Fitting an antibody Fv to translation initiation factor IF-1

How do you grip a surface where greasy side chains lie right beside charged ones? That was the problem posed by this site on translation initiation factor IF-1 from Thermus thermophilus, where covering hydrocarbon risked stripping water from charges. Every structure and outcome here was computed, and none came from an experiment.

The target sequence: MAKEKDTIRTEGVVTEALPNATFRVKLDSGPEILAYISGKMRMHYIRILPGDRVVVEITPYDPTRGRIVYRK

The starting Fv: VH: EVQLVESGGGLVQPGGSLRLSCAASGFELSNYLLNWVRQAPGKGLEWVGQIFPEAFGGTTHYAESVKGRFTISRDDSKNSLYLQMNSLKTEDTAVYYCARREDAFDPRFNYWGQGTTVTVSS VL: DIVMTQTPLSLSVTPGQPASISCKSSQSVLWFDFFTYLNWVLQKPGQSPQRLIYEASHRFSGVPDRFSGSGSGTDFTLKISRVEAEDVGVYYCMQEFDPSTFGQGTKLEIK

Folding the sequences together gives this model.
Amino acid sequence: MAKEKDTIRTEGVVTEALPNATFRVKLDSGPEILAYISGKMRMHYIRILPGDRVVVEITPYDPTRGRIVYRK
Amino acid sequence: EVQLVESGGGLVQPGGSLRLSCAASGFELSNYLLNWVRQAPGKGLEWVGQIFPEAFGGTTHYAESVKGRFTISRDDSKNSLYLQMNSLKTEDTAVYYCARREDAFDPRFNYWGQGTTVTVSS
Amino acid sequence: DIVMTQTPLSLSVTPGQPASISCKSSQSVLWFDFFTYLNWVLQKPGQSPQRLIYEASHRFSGVPDRFSGSGSGTDFTLKISRVEAEDVGVYYCMQEFDPSTFGQGTKLEIK
């Protein structure tokens, strides 16, 4: 029912690029999560590198995985 | 070595209360998403609830069948997870397991406890 | 709640023969078209459950390669290429998307 409304946006720094356009992101809150790059960013050929500051969406039921939606 | 050990099960009358414990060793419990899962005699597995890592506010979620009656909590000083069960019903009779969710970056290991038995009967 | 439906609920297999278990979810367990929150779990007789497969198709450490998982979205399959006596037990599919539910289980026996 409002599951997409339950997503949390937060910020972090990319610490490692991983296979299949996934990344290790250290959140400002401390933990590292596994994130993939959003389809919108892929369509615009946005490149994500270690050290980049990003905004990620995290699901309401699995905080260990997220989607990168913006590169600062 | 990573271990999870449940305790606190027993016999209780309907309407009663019981608190289960899950002691963790080999990892910092507050850094992981943890689950309670139960299995009634002769039945399948049923998810009971979960607690988020502390960095995500320690948010809890519950199955509809237990919501309002069960509370999951954590005591970091004892590296322990708890399940407070109130207003118990006969259908809550089960073996209760605690389990750690797989780590997204190191999913190689399966961490379930051995279970503790709760019997709710007159 | 996402309902997970397994078929068959019981299997009796001659040793060395393949086995296949289907799991269907009432809604997609694919997060943002990327992460698949589908696991397979085995409970051997008298033991605690153990995880076999994560993200629909990846084996946990120590799981023999005769076990394979496949599927996407709502339709998932666990296959055992050659069943061995140690594979006896109850197999559950489990979603961890919202927030978590198990299938009914499939009991595998050797005949």
């Amino acid at each position: 029912m409002a599951k997409e409304k339950d997503t949390i946006r937060t910020e972090g720094v990319v610490t490692e690029a991983l296979p299949n356009a996934t990344f290790r992101v250290k959140l400002d809150s401390g933990p590292e999560i596994l994130a993939y790059i959003s389809g919108k960013m892929r369509m615009h050929y946005i490149r994500i590198l270690p050290g980049d500051r990003v905004v990620v969406e995290i699901t309401p039921y699995d905080p260990t995985r997220g989607r990168i939606v913006y590169r600062k | 070595e990573v271990q999870l050990v449940e305790s606190g099960g027993g016999l209780v009358q309907p309407g009663g209360s019981l608190r289960l414990s899950c002691a963790a060793s080999g990892f910092e419990l507050s850094n992981y998403l943890l689950n309670w899962v139960r299995q009634a005699p002769g039945k399948g597995l049923e998810w009971v609830g979960q607690i988020f890592p502390e960095a995500f506010g320690g948010t809890t979620h519950y199955a509809e069948s237990v919501k309002g009656r069960f509370t999951i909590s954590r005591d970091d000083s004892k590296n322990s997870l708890y399940l407070q069960m109130n207003s118990l019903k006969t259908e809550d009779t089960a073996v209760y397991y605690c389990a750690r969710r797989e780590d997204a970056f190191d999913p190689r290991f399966n961490y379930w406890g051995q279970g503790t038995t709760v019997t709710v009967s007159s | 709640d996402i309902v997970m439906t397994q078929t068959p609920l019981s299997l009796s297999v001659t040793p060395g023969q393949p086995a296949s278990i289907s799991c269907k979810s009432s809604q997609s367990v694919l997060w943002f078209d990327f992460f698949t929150y589908l696991n397979w779990v085995l409970q051997k007789p008298g033991q605690s459950p153990q995880r076999l497969i994560y993200e629909a198709s990846h084996r946990f450490s120590g799981v023999p390669d005769r076990f394979s998982g496949s599927g996407s979205g709502t339709d998932f399959t666990l296959k055992i290429s050659r069943v061995e006596a140690e594979d006896v037990g109850v197999y559950y599919c489990m979603q961890e998307f919202d927030p978590s539910t198990f299938g009914q289980g499939t009991k595998l026996e050797i005949k």

Numbering runs sequentially along each chain, not by an antibody scheme. Binder residues carry VH or VL, and unprefixed residues belong to the target.

The first trial made the substitution VL W31Q in CDR-L1, and the predicted interface was about as stable as before. Tryptophan had rested against T7 and T59, whereas glutamine only grazed K3, E4 and T59. The big ring was apparently dispensable, but the starting design remained the current lead.

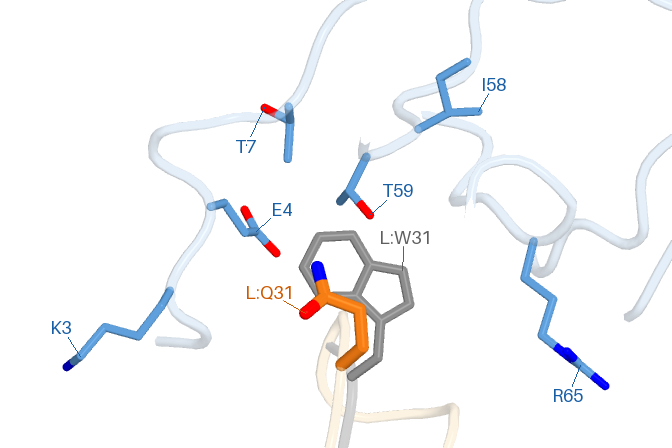
VL W31Q near K3, E4, T7 and T59, with the old side chain gray, the new one orange and target residues blue. In every panel, a dashed line is a polar contact in that particular model; the discussion ignores those that don't recur across predictions.

Trial 2 combined VH Q50V, VH E102W and VL D98Y, which together seemed not to matter for predicted binding. In CDR-H3, tryptophan reached P31, I33, P63 and T64, where glutamate had merely brushed R65. The CDR-H2 valine lost a faint touch on Y61, and the CDR-L3 tyrosine traded a salt bridge with K3 for a backbone hydrogen bond with Y61. Gains and losses may have cancelled, and nothing was kept.

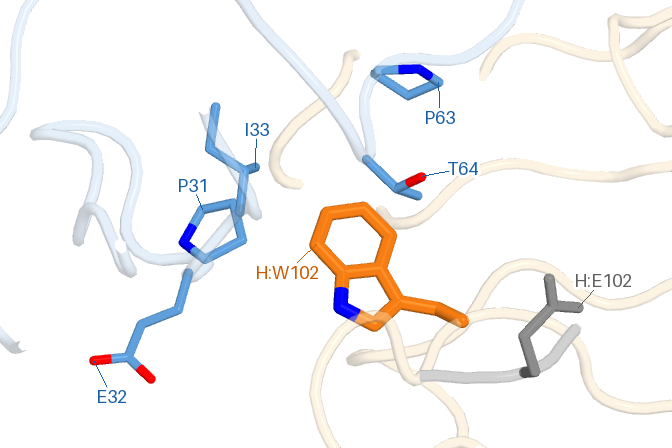
VH E102W near P31, I33, P63 and T64, with the old binder laid onto the new pose.

Trial 3 tested VH F105E in CDR-H3, and the computed verdict was a severely impaired binder. Phenylalanine had lain among L18, R24, E32, I33 and L34; with glutamate, no reliable pose emerged. Placing a carboxylate against that largely greasy patch probably cost both hydrophobic contact and hydration.

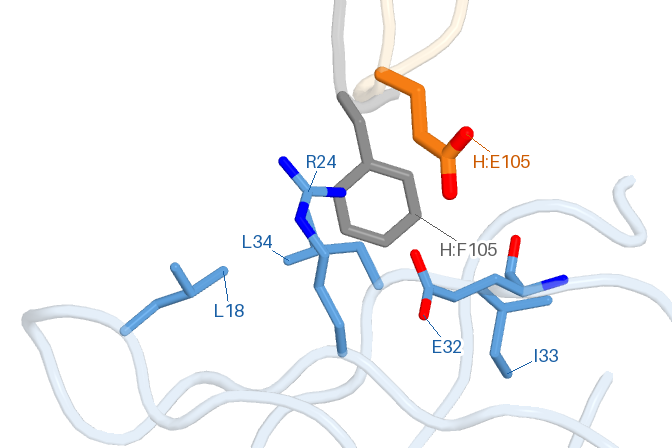
VH F105E with L18, R24, E32, I33 and L34.

When VL W31Y went into the binder in trial 4, predicted affinity fell. Tyrosine gave up T7 but hydrogen-bonded to T59 and the backbone of D62, and touched A2 and R65. Elsewhere, VH A104 lost L34. These contacts did not explain the decline, though remember that a new hydrogen bond often just replaces one with water.

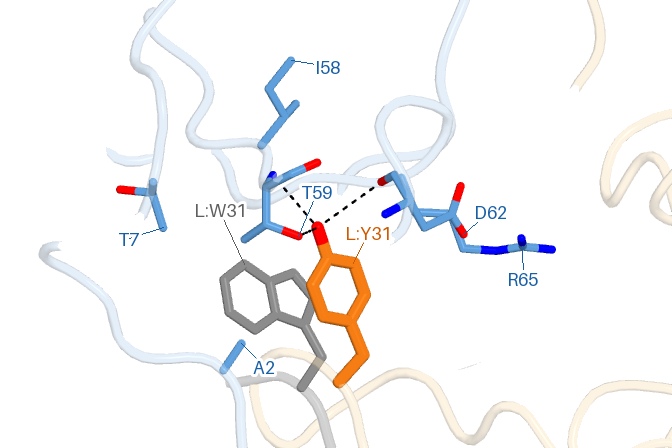
VL W31Y with A2, T7, T59, D62 and R65.

After VH A55F, VL F32D and VL Y37N in trial 5, the modelled interface was far less stable, and its geometry was uncertain. Previously, the CDR-H2 alanine had touched P31, while in CDR-L1 the phenylalanine had met T7, Y36 and R67 and the tyrosine had hydrogen-bonded to D62. Losing those rings could have hurt, as could crowding at P31.

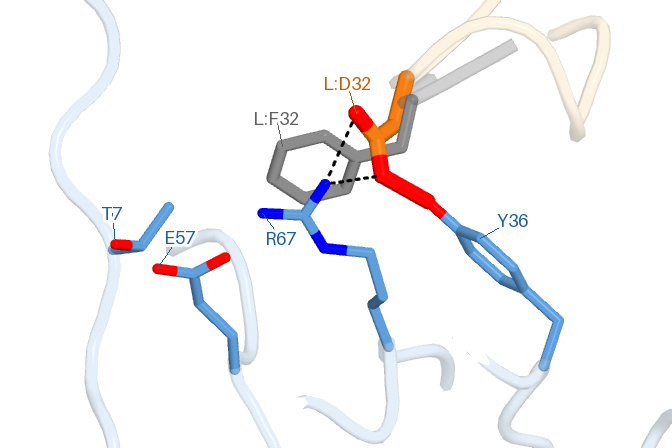
VL F32D with T7, Y36, E57 and R67.

Trial 6 brought VH F52Y, VH F105E and VL F34V, which seemed to hurt predicted binding badly. No trustworthy pose was found. VH F52 had contacted Y61 and P63, and VL F34 had covered T22 and Y36. Since the glutamate had been so damaging alone, its companions could not be judged.

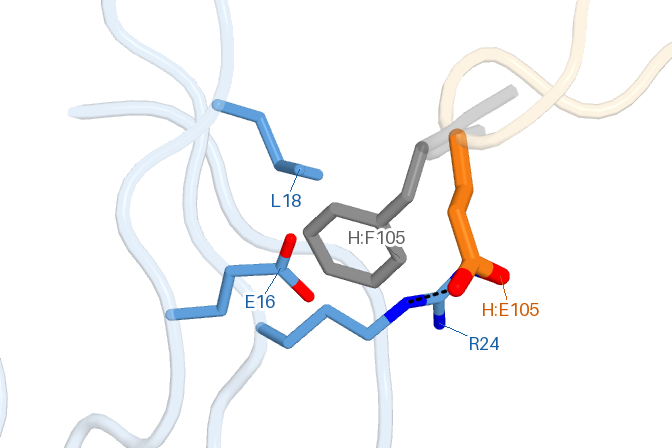
VH F105E near E16, L18 and R24, with the old binder laid onto the new pose.

For trial 7, with VH F105L, VL F34Y and VL D98E, the prediction was an impaired binder. Leucine held most of the old patch but missed L18. Tyrosine kept Y36 without T22, and glutamate kept Y61 without the K3 salt bridge. Each conservative substitution gave something up, so the blame could be shared.

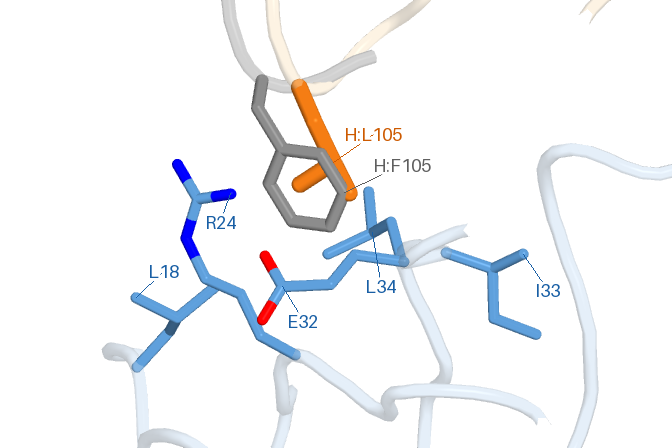
VH F105L with L18, R24, E32, I33 and L34.

When trial 8 introduced VH A55K, VH F105E and VL W31Q, expected affinity dropped. Lysine stayed against P31, and glutamine hydrogen-bonded to T59. This time the glutamate touched L18 and formed a salt bridge with R24, but left E32, I33 and L34. An exposed ion pair was probably poor compensation for the ring.

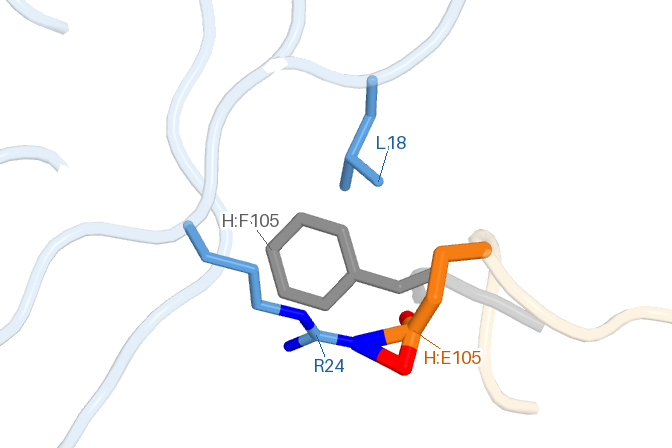
VH F105E near L18 and R24, with the old binder laid onto the new pose.

After VL F97I in CDR-L3, trial 9's interface was predicted to be less stable. Phenylalanine had only skimmed Y61, and isoleucine instead met A2 near the target's amino terminus, while VL W31 lost T7. Perhaps the ring had supported the neighbouring loops; the contacts alone left the cause unclear.

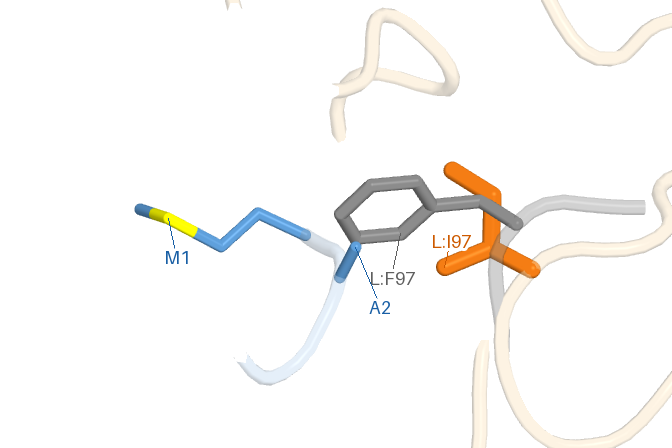
VL F97I with M1 and A2.

Trial 10 joined VL F34Y, VL F35Q and VL D98E, and these seemed to damage modelled binding greatly, leaving no dependable pose. VL F35 in CDR-L1 had leaned on Y36 and R65, both natural partners for an aromatic face. The other substitutions had appeared in the milder loss of trial 7, which cast suspicion on the glutamine without isolating it.

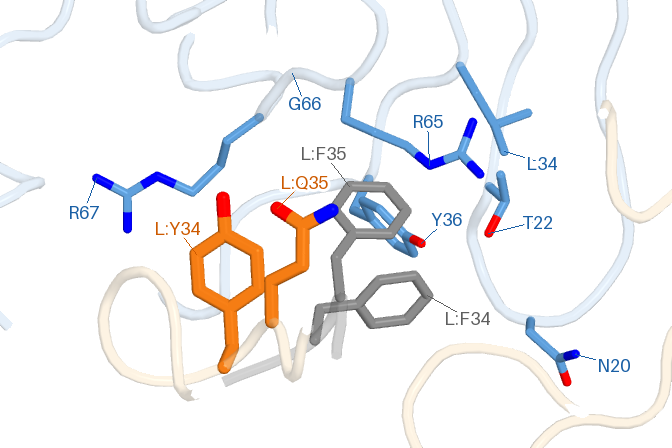
VL F35Q and VL F34Y with T22, L34, Y36 and R65.

Trial 11 tried VH F56W, VL D98K and VL P99L, and the computed verdict was a slightly improved binder. In CDR-H2, tryptophan retained P31 and P63, exchanged I33 for L27 and I58, and hydrogen-bonded to the backbone of P63, which a phenyl ring cannot do. Both CDR-L3 replacements stayed against Y61, although the K3 salt bridge disappeared. No one substitution could claim the credit, and all three entered the current lead.

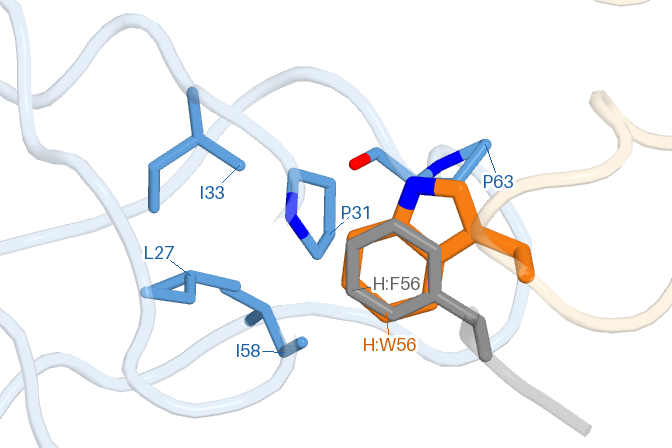
VH F56W with L27, P31, I33, I58 and P63.

With VH W56F, VH A104G and VH F105E in trial 12, predicted affinity fell below that of the current lead. The restored phenylalanine lost I58 and the hydrogen bond to P63. Glycine surrendered alanine's contacts with L34 and R65, and glutamate hardly reached R24. Shedding so much nonpolar contact was the likely cause.

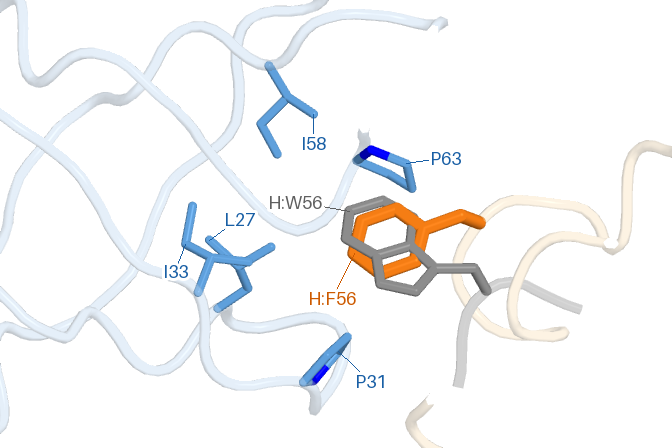
VH W56F with L27, P31, I33, I58 and P63.

Trial 13 made VH L33F in CDR-H1, and the modelled interface became more stable. Leucine had touched P63, and phenylalanine extended to T64 as well. VH W56 also gained I33 and T64, although VL E55 lost its salt bridge with R65. The larger ring plausibly tightened the fit around this target loop, and it joined the current lead.

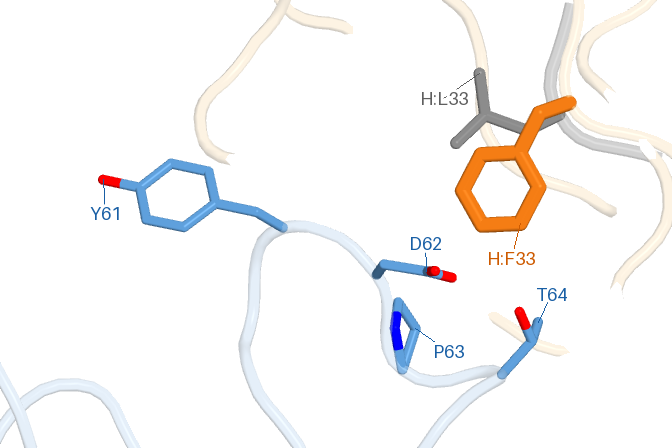
VH L33F with Y61, D62, P63 and T64.

VH W56T, in trial 14, seemed to make little difference to predicted binding. Yet threonine retained only P63, abandoning L27, P31, I33, I58 and T64. New contacts elsewhere, including VH F33 with D62, may have compensated. A broad footprint evidently did not make a residue essential, though the current lead kept its tryptophan.

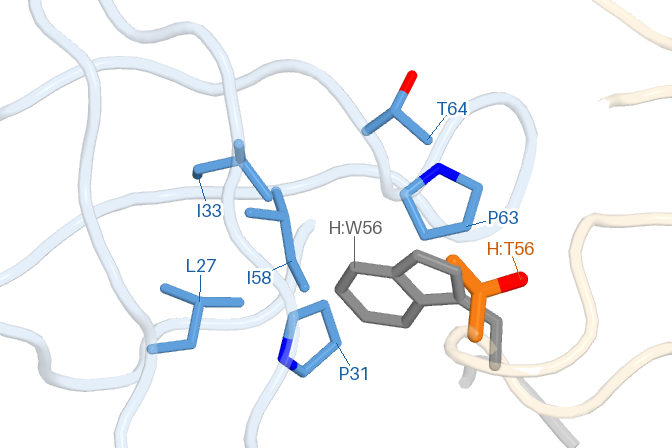
VH W56T with L27, P31, I33, I58, P63 and T64.

Trial 15 revisited VL W31Q, and the prediction was an improved binder, which became the current lead. Glutamine kept T59 and released T7, while neighbouring VL F32 lost its packing and backbone hydrogen bond with Y36. Those losses offered no clear reason for a gain. Since the same substitution had been neutral earlier, its value apparently depended on the changes adopted in between.

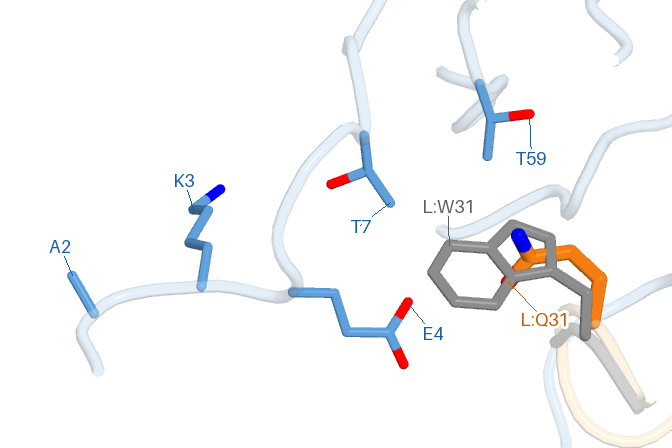
VL W31Q with A2, K3, E4, T7 and T59.

That design was the best overall, carrying VH L33F, VH F56W, VL W31Q, VL D98K and VL P99L. It was predicted to bind far better than the start, with moderate confidence in the modelled interface.

Its sequence: VH: EVQLVESGGGLVQPGGSLRLSCAASGFELSNYFLNWVRQAPGKGLEWVGQIFPEAWGGTTHYAESVKGRFTISRDDSKNSLYLQMNSLKTEDTAVYYCARREDAFDPRFNYWGQGTTVTVSS VL: DIVMTQTPLSLSVTPGQPASISCKSSQSVLQFDFFTYLNWVLQKPGQSPQRLIYEASHRFSGVPDRFSGSGSGTDFTLKISRVEAEDVGVYYCMQEFKLSTFGQGTKLEIK

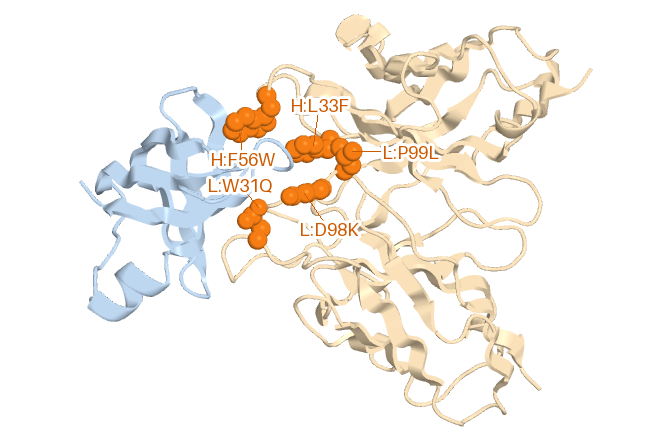
The final complex, with the target pale blue, the binder pale orange and side chains that differ from the start as orange spheres.

So what did this target want? Most clearly, the predictions favored phenylalanine at VH 105, against L18, I33 and L34. They also favored phenylalanine at VH 33 beside T64 and, in the later background, glutamine at VL 31 beside T59. Keeping aromatic VL F32, VL F34, VL F35 and VL Y37 around Y36, D62, R65 and R67 looked prudent, though that evidence came from combined substitutions. The best model also paired VH R101 with D62, and acidic side chains with R65 and R67, but none of those pairs was tested alone. VH 56 accepted a large ring or a small polar group, and the salt bridge from VL 98 appeared expendable.

The predictions disfavored glutamate at VH 105, tyrosine at VL 31 and isoleucine at VL 97, along with the combinations that stripped rings from VL 32, VL 34, VL 35 or VL 37. Extra contacts alone did not reliably earn better predicted binding.